Engineer: The target is peptidyl-tRNA hydrolase, and the binder is an antibody Fv with a heavy chain, HC, and a light chain, LC, each numbered sequentially rather than by an antibody scheme.

The target sequence is MHREVGPAFRVVRKMAASGAEPQVLVQYLVLRKDLSQAPFSWPAGALIAQACHAATAALHTYRDHPHTAAYLQELGRMRKVVLEAPDETTLKELAETLQQKNIDHMLWLEQPENITTCIALRPYPKEEVGQYLKKFRLFK

The starting design is VH: EVQLVQSGAEVKKPGASVKVSCKASGYNITYFKIYWVRQAPGQGLEWIGEIYLPQGLINFNEKFKSRATLTVDTSTSTAYLELSSLRSEDTAVYYCARHSGPHYWGQGTLVTVSS VL: DIQMTQSPSSLSASVGDRVTITCKASQNIESQLAWFQQKPGKAPKGLIYSASYLQSGVPSRFSGSGSGTDFTLTISSLQPEDFATYYCQQNNDVPRTFGQGTKVEIK

Predicted structure:
Amino acid sequence: MHREVGPAFRVVRKMAASGAEPQVLVQYLVLRKDLSQAPFSWPAGALIAQACHAATAALHTYRDHPHTAAYLQELGRMRKVVLEAPDETTLKELAETLQQKNIDHMLWLEQPENITTCIALRPYPKEEVGQYLKKFRLFK
Amino acid sequence: EVQLVQSGAEVKKPGASVKVSCKASGYNITYFKIYWVRQAPGQGLEWIGEIYLPQGLINFNEKFKSRATLTVDTSTSTAYLELSSLRSEDTAVYYCARHSGPHYWGQGTLVTVSS
Amino acid sequence: DIQMTQSPSSLSASVGDRVTITCKASQNIESQLAWFQQKPGKAPKGLIYSASYLQSGVPSRFSGSGSGTDFTLTISSLQPEDFATYYCQQNNDVPRTFGQGTKVEIK
């Protein structure tokens, strides 16, 4: 299951008594589905490693951003969503769009194969990035 | 501790080229976009272009596209702007800047184009 | 190209005044707006990014607000060191574009 990690919904955010709800931060990932299929046929562990690489790189690279700092401030409440792209071409097209729109991300290049495998954004409110990600479904 | 240090002032004749350097320290230059911006005397800021090395992407203001070249030498952590076919209206202070959420700027490089 | 229009072009104010500068984008830029301060002979200095996030080391008297097309930089109590020119920049689309600047002068 590649759903968000943690409680079924964000009540763990300890809803503020003042009525203001904190903005929910999510780290979105887009992982190549074709790597699990012929002819690549990568095992599940290799795919999971790609997502971990990209996510870690994005968090480290953008660590000075207040969203990244806030996301990491409560480690038990981190949320990730893993979406799938059908192939490398689709992944690279997304990366170009994110670059043009100044959406902070990391495009993971896996060695020794020298192929791109995963995009990870830094933590964002869903509404700031949803328009770029809406055509991608959850990775299954 | 992010720091961008640019090359010194240049005086050029019309038709020449100039190459401005921008040395980055305190971070890995390969993972951040570098903007190039200029400011003519008494005027505002004008975006020239940007380079983002991980995806090999370079974008230009169309005004400069035919005359500008952006490169990065990762071994020296240095970005370069080369502007050719200089004209007197290219006289300006040229800046490099690191784009991330926070912005960091080089000190500027004055390029003077005069006969 | 997205045009960024600042208002006013210049203003005169006294130490202690509340100063408000606006920036209007010709198209929706979400929250992809930065504010910079520039003093004569110096490089621009980042103040605000993503419309409302204060850059590290910038005094809390500076704040930014807005989304979409209408943005505001506020200095809650002007200090002597705040007399400078202020620029907005959109980072949503290529080409990246700046406002024409707002000069804040001592009255």

Where do they meet?

Analyst: The site centers on target Ala95 to Leu107, where a helix runs through a loop into a strand. Target Thr61 to His67 and the pair Gln131 and Tyr132 flank it. All structures and outcomes here come from computation, not experiment.

Engineer: With that start as the working design, what does arginine in place of HC His99 do?

Analyst: The histidine, in CDR-H3, rests against target Asn102. This design is a poorer predicted binder. Arginine hardly reaches Asn102, which also loses its hydrogen bonds from HC Tyr35 and LC Gln32. The long, charged side chain probably disturbs that polar cluster.

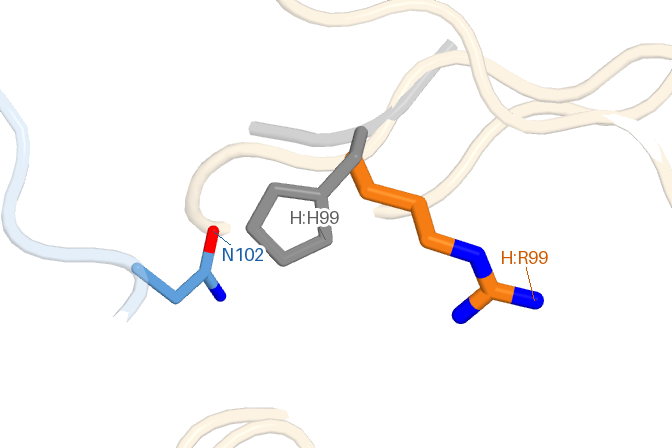
Arginine in place of HC His99 near target Asn102, with the old side chain gray, the new one orange and the target blue. In every panel, a dashed line is a polar contact in that particular model; some don't hold up in repeat predictions, and the text doesn't count them.

Engineer: And aspartate in place of HC Glu50?

Analyst: This CDR-H2 glutamate only grazes target Gln99. The substitution is a large predicted loss, and the model cannot place the antibody reliably. So faint a contact doesn't explain that, though the glutamate may hold neighboring binder residues in position.

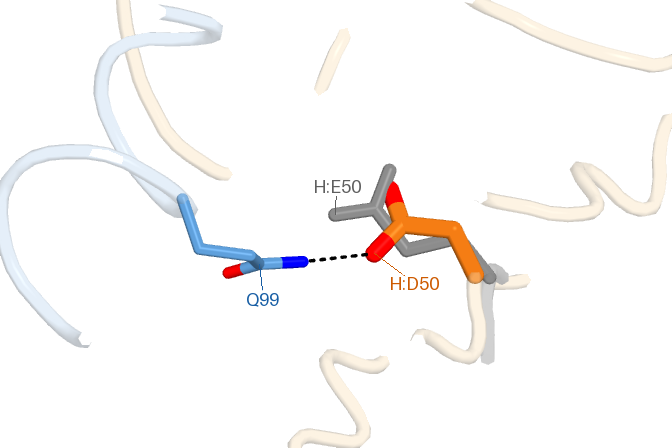
Aspartate in place of HC Glu50, with target Gln99.

Engineer: How about tyrosine in place of HC Lys33, with leucine in place of HC Asn59?

Analyst: Lys33, in CDR-H1, lies against target Gln99 and hydrogen-bonds to its backbone and to target Asn102. Asn59, in CDR-H2, bonds to target Gln100. The pair is inferior by the score. Both new residues touch Gln99, the tyrosine bonds to target His105 and the leucine meets Gln100, but HC His99 and LC Asn91 let go of Asn102. Weaker engagement of Asn102 may be the cost, though neither substitution can be blamed alone.

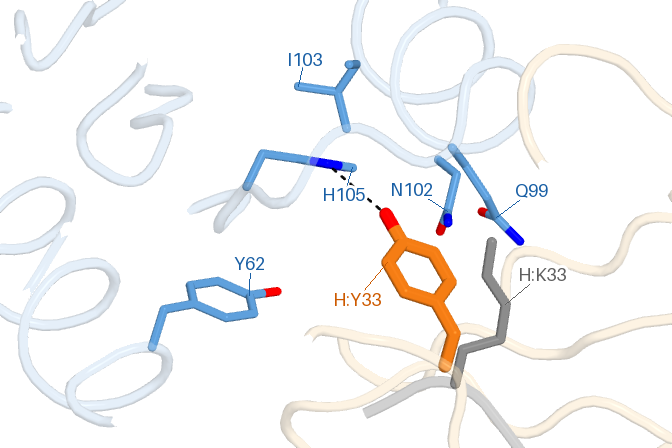
Tyrosine in place of HC Lys33, with target Gln99, Asn102 and His105.

Engineer: What happens with glycine in place of HC Tyr35?

Analyst: That CDR-H1 tyrosine hydrogen-bonds to target Asn102. Its removal is predicted to be tolerated, but brings no gain and isn't kept. Glycine makes no lasting contact and some contacts elsewhere lapse. New bonds from LC Gln32 to Asn102 and from HC Ser100 to target Asp104 may compensate.

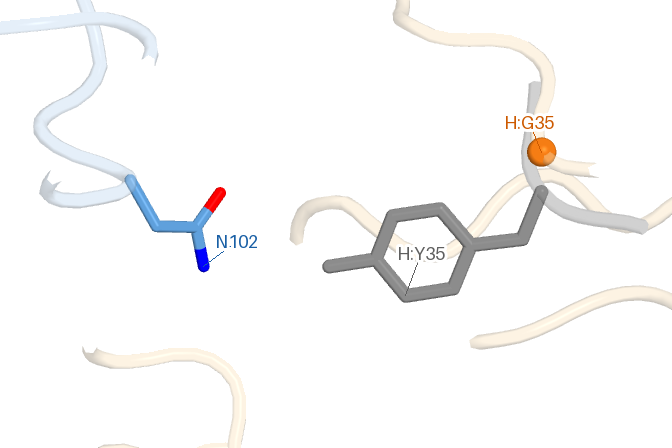
Glycine in place of HC Tyr35, with target Asn102.

Engineer: Take tryptophan in place of HC Phe32, plus serine in place of HC Tyr52.

Analyst: Phe32, in CDR-H1, sits against target Thr61 and Tyr62. Tyr52, in CDR-H2, covers target Gln99 and bonds to the backbone of target His105. This design is less likely to bind, by the model. Serine touches and bonds to Gln99, but tryptophan finds no stable partner, and contacts with target Ala95 and Asn102 drop away. The bigger ring may fit badly, or serine may be too small to replace tyrosine.

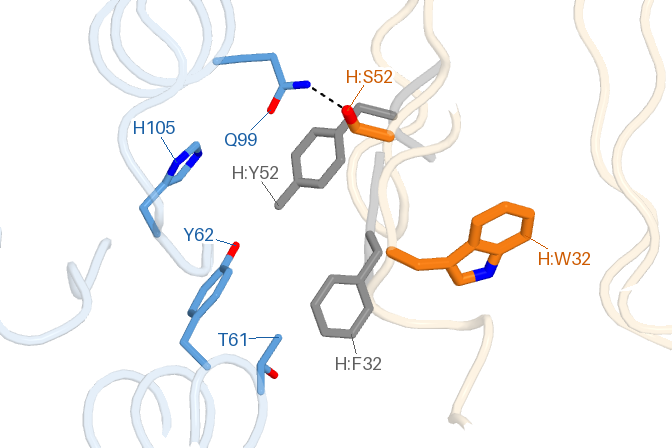
Serine in place of HC Tyr52 and tryptophan in place of HC Phe32, with target Thr61, Tyr62, Gln99 and His105.

Engineer: What about alanine in place of HC Gly101 and serine in place of LC Arg96?

Analyst: Gly101, in CDR-H3, brushes target His65 and Asp104, while Arg96, in CDR-L3, bonds to the backbone of target Gln100. Together the substitutions are predicted to be damaging. Alanine meets His65, serine holds nothing steadily, and the antibody shifts, gaining bonds elsewhere but shedding some to target Asn102. Either the added methyl or the loss of arginine's reach could be responsible.

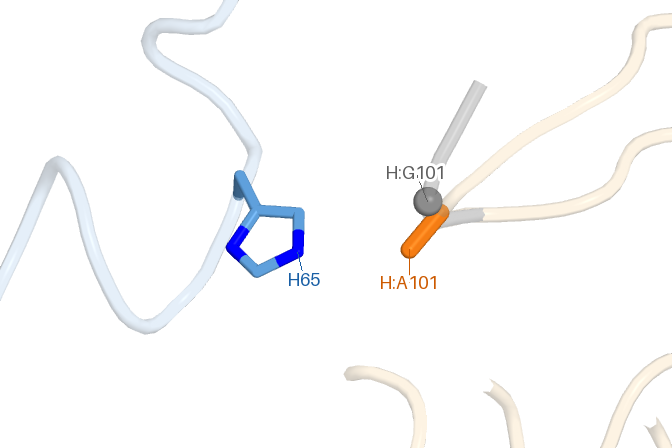
Alanine in place of HC Gly101, with target His65.

Engineer: And phenylalanine in place of LC Asn92?

Analyst: This CDR-L3 asparagine skims target Gln100, Lys101 and Tyr132. The design is about level by the score and isn't adopted. The ring touches the same residues just as lightly, which suggests there is room to spare.

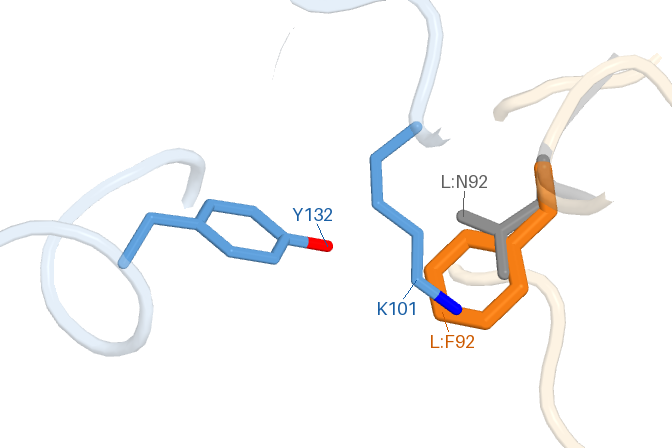
Phenylalanine in place of LC Asn92, with target Lys101 and Tyr132.

Engineer: What does isoleucine in place of LC Tyr49 do?

Analyst: That framework tyrosine leans on target Pro66. The substitution is predicted to be tolerated, with no advantage, so tyrosine stays. Isoleucine meets target His65 as well as Pro66, so nonpolar bulk seems sufficient here.

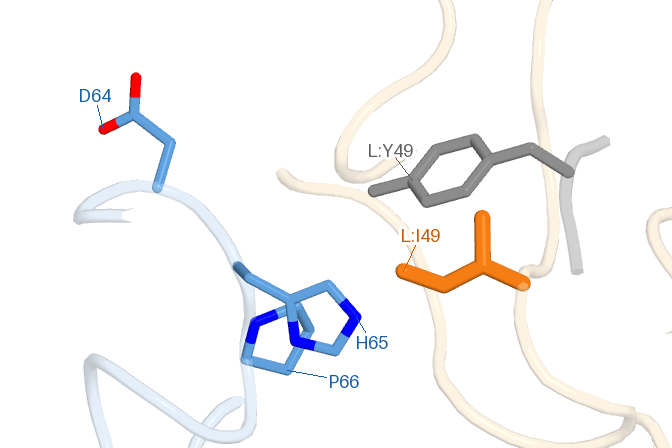
Isoleucine in place of LC Tyr49, with target Asp64, His65 and Pro66.

Engineer: How does phenylalanine in place of LC Asp93 fare?

Analyst: The aspartate, in CDR-L3, forms a salt bridge with target Lys101. The result is a predicted loss. Phenylalanine makes no persistent contact, so the design probably gives up a charge pair for little in return.

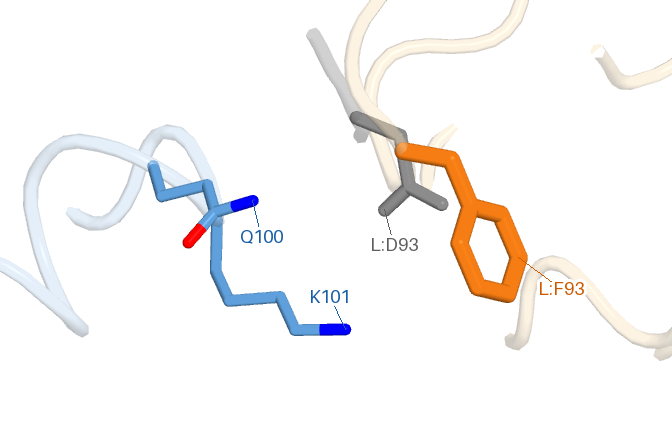
Phenylalanine in place of LC Asp93, with target Gln100 and Lys101.

Engineer: And leucine in place of LC Gln32?

Analyst: This CDR-L1 glutamine hydrogen-bonds to the backbone of target Lys101 and Asn102. The design is a better predicted binder and becomes the working design. Leucine lies against Lys101, whose long hydrocarbon stem plausibly suits a nonpolar neighbor. Other contacts rearrange too: HC Arg98 gains a salt bridge with target Asp64, and HC Gln55 moves from target His105 to Ala95 and Gln99.

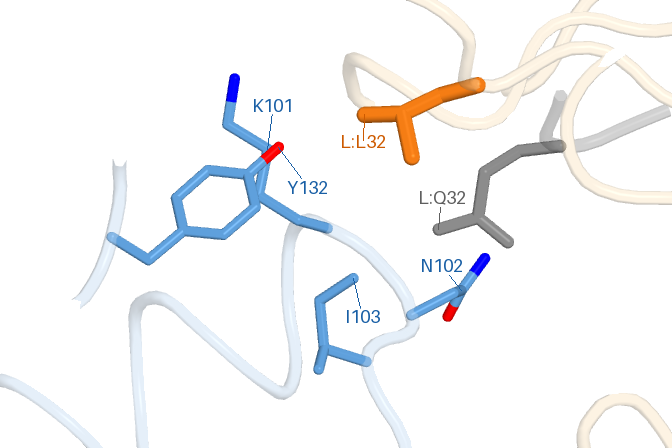
Leucine in place of LC Gln32, with target Lys101, Asn102, Ile103 and Tyr132.

Engineer: On that background, what about arginine in place of HC His99, with asparagine in place of LC Glu30?

Analyst: His99 now both touches and bonds to target Asn102. Glu30, in CDR-L1, forms a salt bridge with target Lys101 and lies against target Gln131 and Tyr132, bonding to each. This design is far less likely to bind, by the model, and no dependable complex emerges. The arginine was already unfavorable alone, and losing glutamate's charge and reach may compound that.

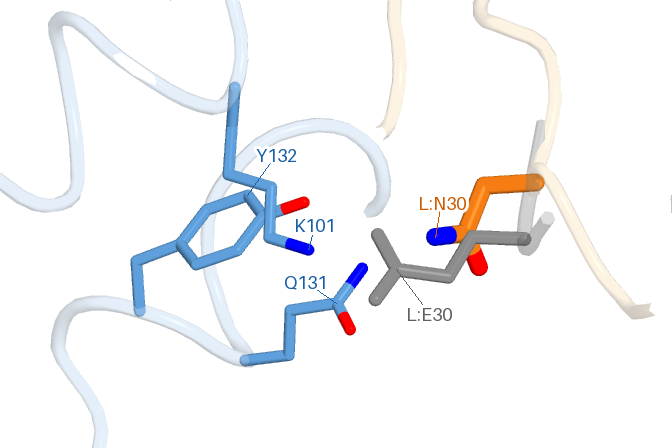
Asparagine in place of LC Glu30, with target Lys101, Gln131 and Tyr132.

Engineer: Consider threonine in place of HC Tyr35, with glutamate in place of HC Gln55.

Analyst: Tyr35 bonds to target Asn102. Gln55, in CDR-H2, bonds to the backbone of target Ala95 and touches target Gln99. The pair is predicted to be advantageous, and both enter the working design. Threonine has no steady partner, while glutamate bonds to target His105 and rests against it and Leu107. A carboxylate accepting a hydrogen bond from histidine is a plausible reason, but neither substitution is isolated.

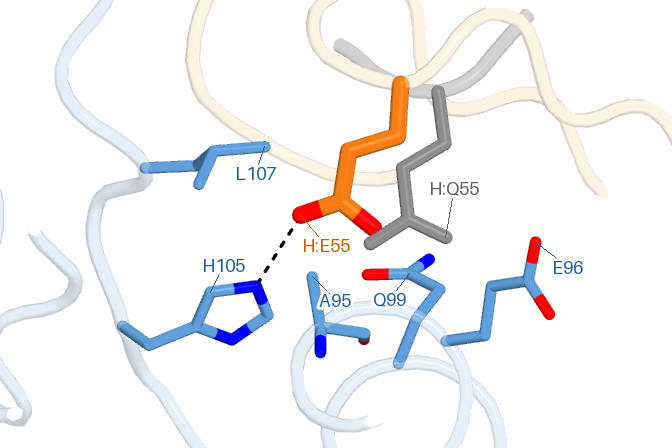
Glutamate in place of HC Gln55, with target Ala95, Gln99, His105 and Leu107.

Engineer: What happens with methionine in place of LC Glu30?

Analyst: The glutamate still pairs with target Lys101 and bonds to target Gln131 and Tyr132. This is a much poorer predicted binder, with no trustworthy placement. Methionine has length but no charge and little hydrogen-bonding ability, so this patch probably needs the carboxylate.

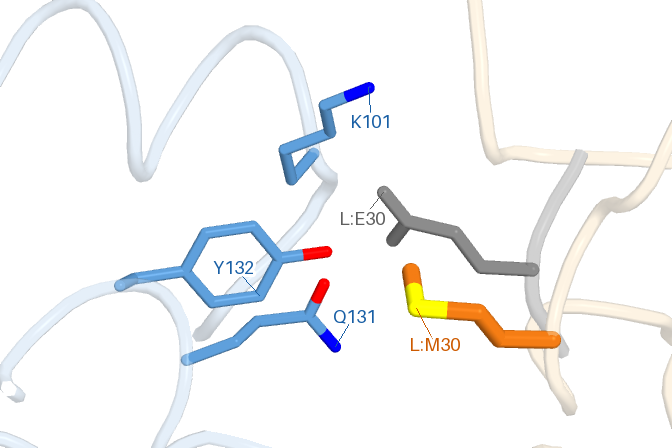
Methionine in place of LC Glu30, with target Lys101, Gln131 and Tyr132.

Engineer: And aspartate in place of HC Arg98?

Analyst: That CDR-H3 arginine makes the salt bridge with target Asp64. The substitution is predicted to be severely damaging, leaving the binding arrangement unresolved. Reversing the charge could repel Asp64, and the arginine may also support its own loop.

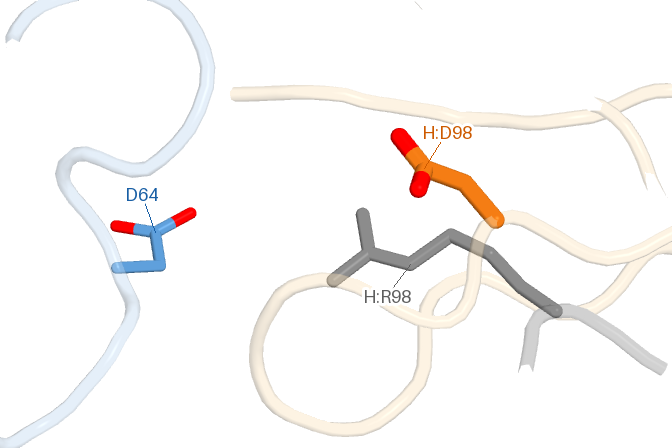
Aspartate in place of HC Arg98, with target Asp64.

Engineer: How about leucine in place of HC Phe32, with serine in place of LC Asn92?

Analyst: Phe32 rests on target Thr61 and Tyr62, and Asn92 now bonds to target Lys101. Predicted binding is essentially unchanged, so neither is kept. Serine preserves the bond, while leucine only grazes the ring's former partners. That packing may be dispensable, or offset by a new contact between HC Glu55 and target Gln99.

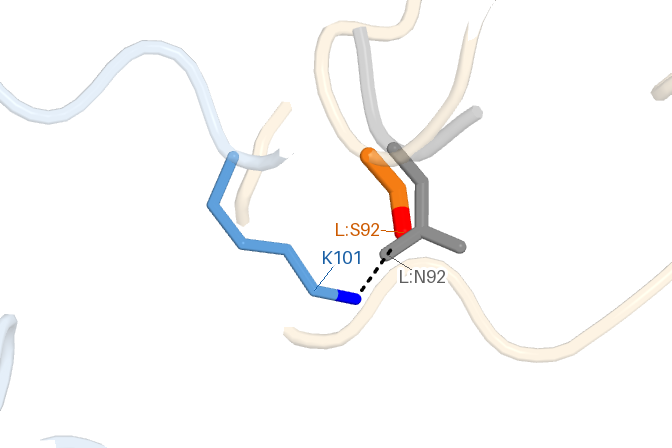
Serine in place of LC Asn92, with target Lys101.

Engineer: What does tyrosine in place of HC Leu57 do?

Analyst: This CDR-H2 leucine touches target Gln99. The substitution is a predicted gain and joins the working design. Tyrosine spans target Glu96 and Gln99, probably covering the helix more fully. HC Glu55 adds a bond to Gln99 and the LC Asn92 backbone bonds to target Lys101. The salt bridges of HC Arg98 and LC Glu30 disappear, so those bridges alone are unlikely to explain the large losses at those positions.

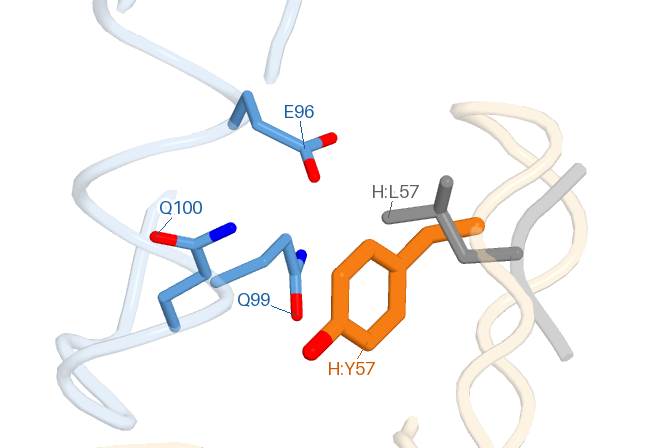
Tyrosine in place of HC Leu57, with target Glu96, Gln99 and Gln100.

Engineer: Which design is best overall?

Analyst: That one, and it is far superior to the start by the score, with a confidently predicted interface. It has leucine in place of LC Gln32, threonine in place of HC Tyr35, glutamate in place of HC Gln55 and tyrosine in place of HC Leu57.

Its sequence is VH: EVQLVQSGAEVKKPGASVKVSCKASGYNITYFKITWVRQAPGQGLEWIGEIYLPEGYINFNEKFKSRATLTVDTSTSTAYLELSSLRSEDTAVYYCARHSGPHYWGQGTLVTVSS VL: DIQMTQSPSSLSASVGDRVTITCKASQNIESLLAWFQQKPGKAPKGLIYSASYLQSGVPSRFSGSGSGTDFTLTISSLQPEDFATYYCQQNNDVPRTFGQGTKVEIK

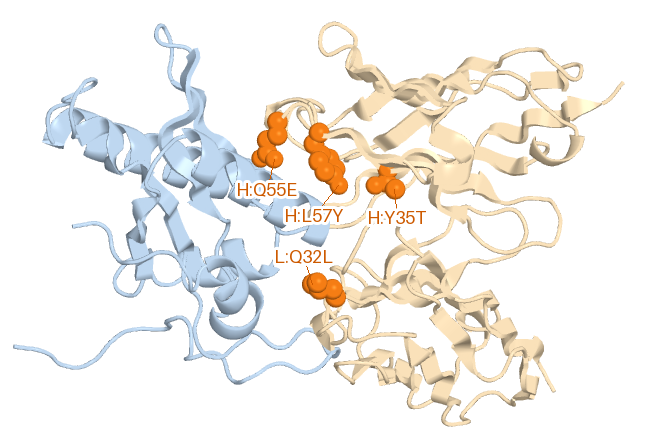
The whole final complex, with the target pale blue, the binder pale orange and side chains that differ from the start as orange spheres.

Engineer: So what does this target want from a binder?

Analyst: The predictions favor a polar core with packing around it. HC Lys33, HC His99, LC Asn91 and LC Arg96 engage target Gln99, Gln100 and Asn102. Aromatic rings at HC Tyr52 and Tyr57 cover the helix at Gln99, and nonpolar LC Leu32 lies on target Lys101. Glutamate suits LC position 30, facing target Gln131 and Tyr132, and probably HC position 55, facing target His105.

There is latitude at HC position 35 and LC positions 49 and 92, and leucine appears acceptable at HC position 32. The predictions argue against hydrophobic replacements for LC Glu30 or Asp93, an acid at HC position 98, arginine at HC position 99, and shortening HC Glu50, however little it touches the target.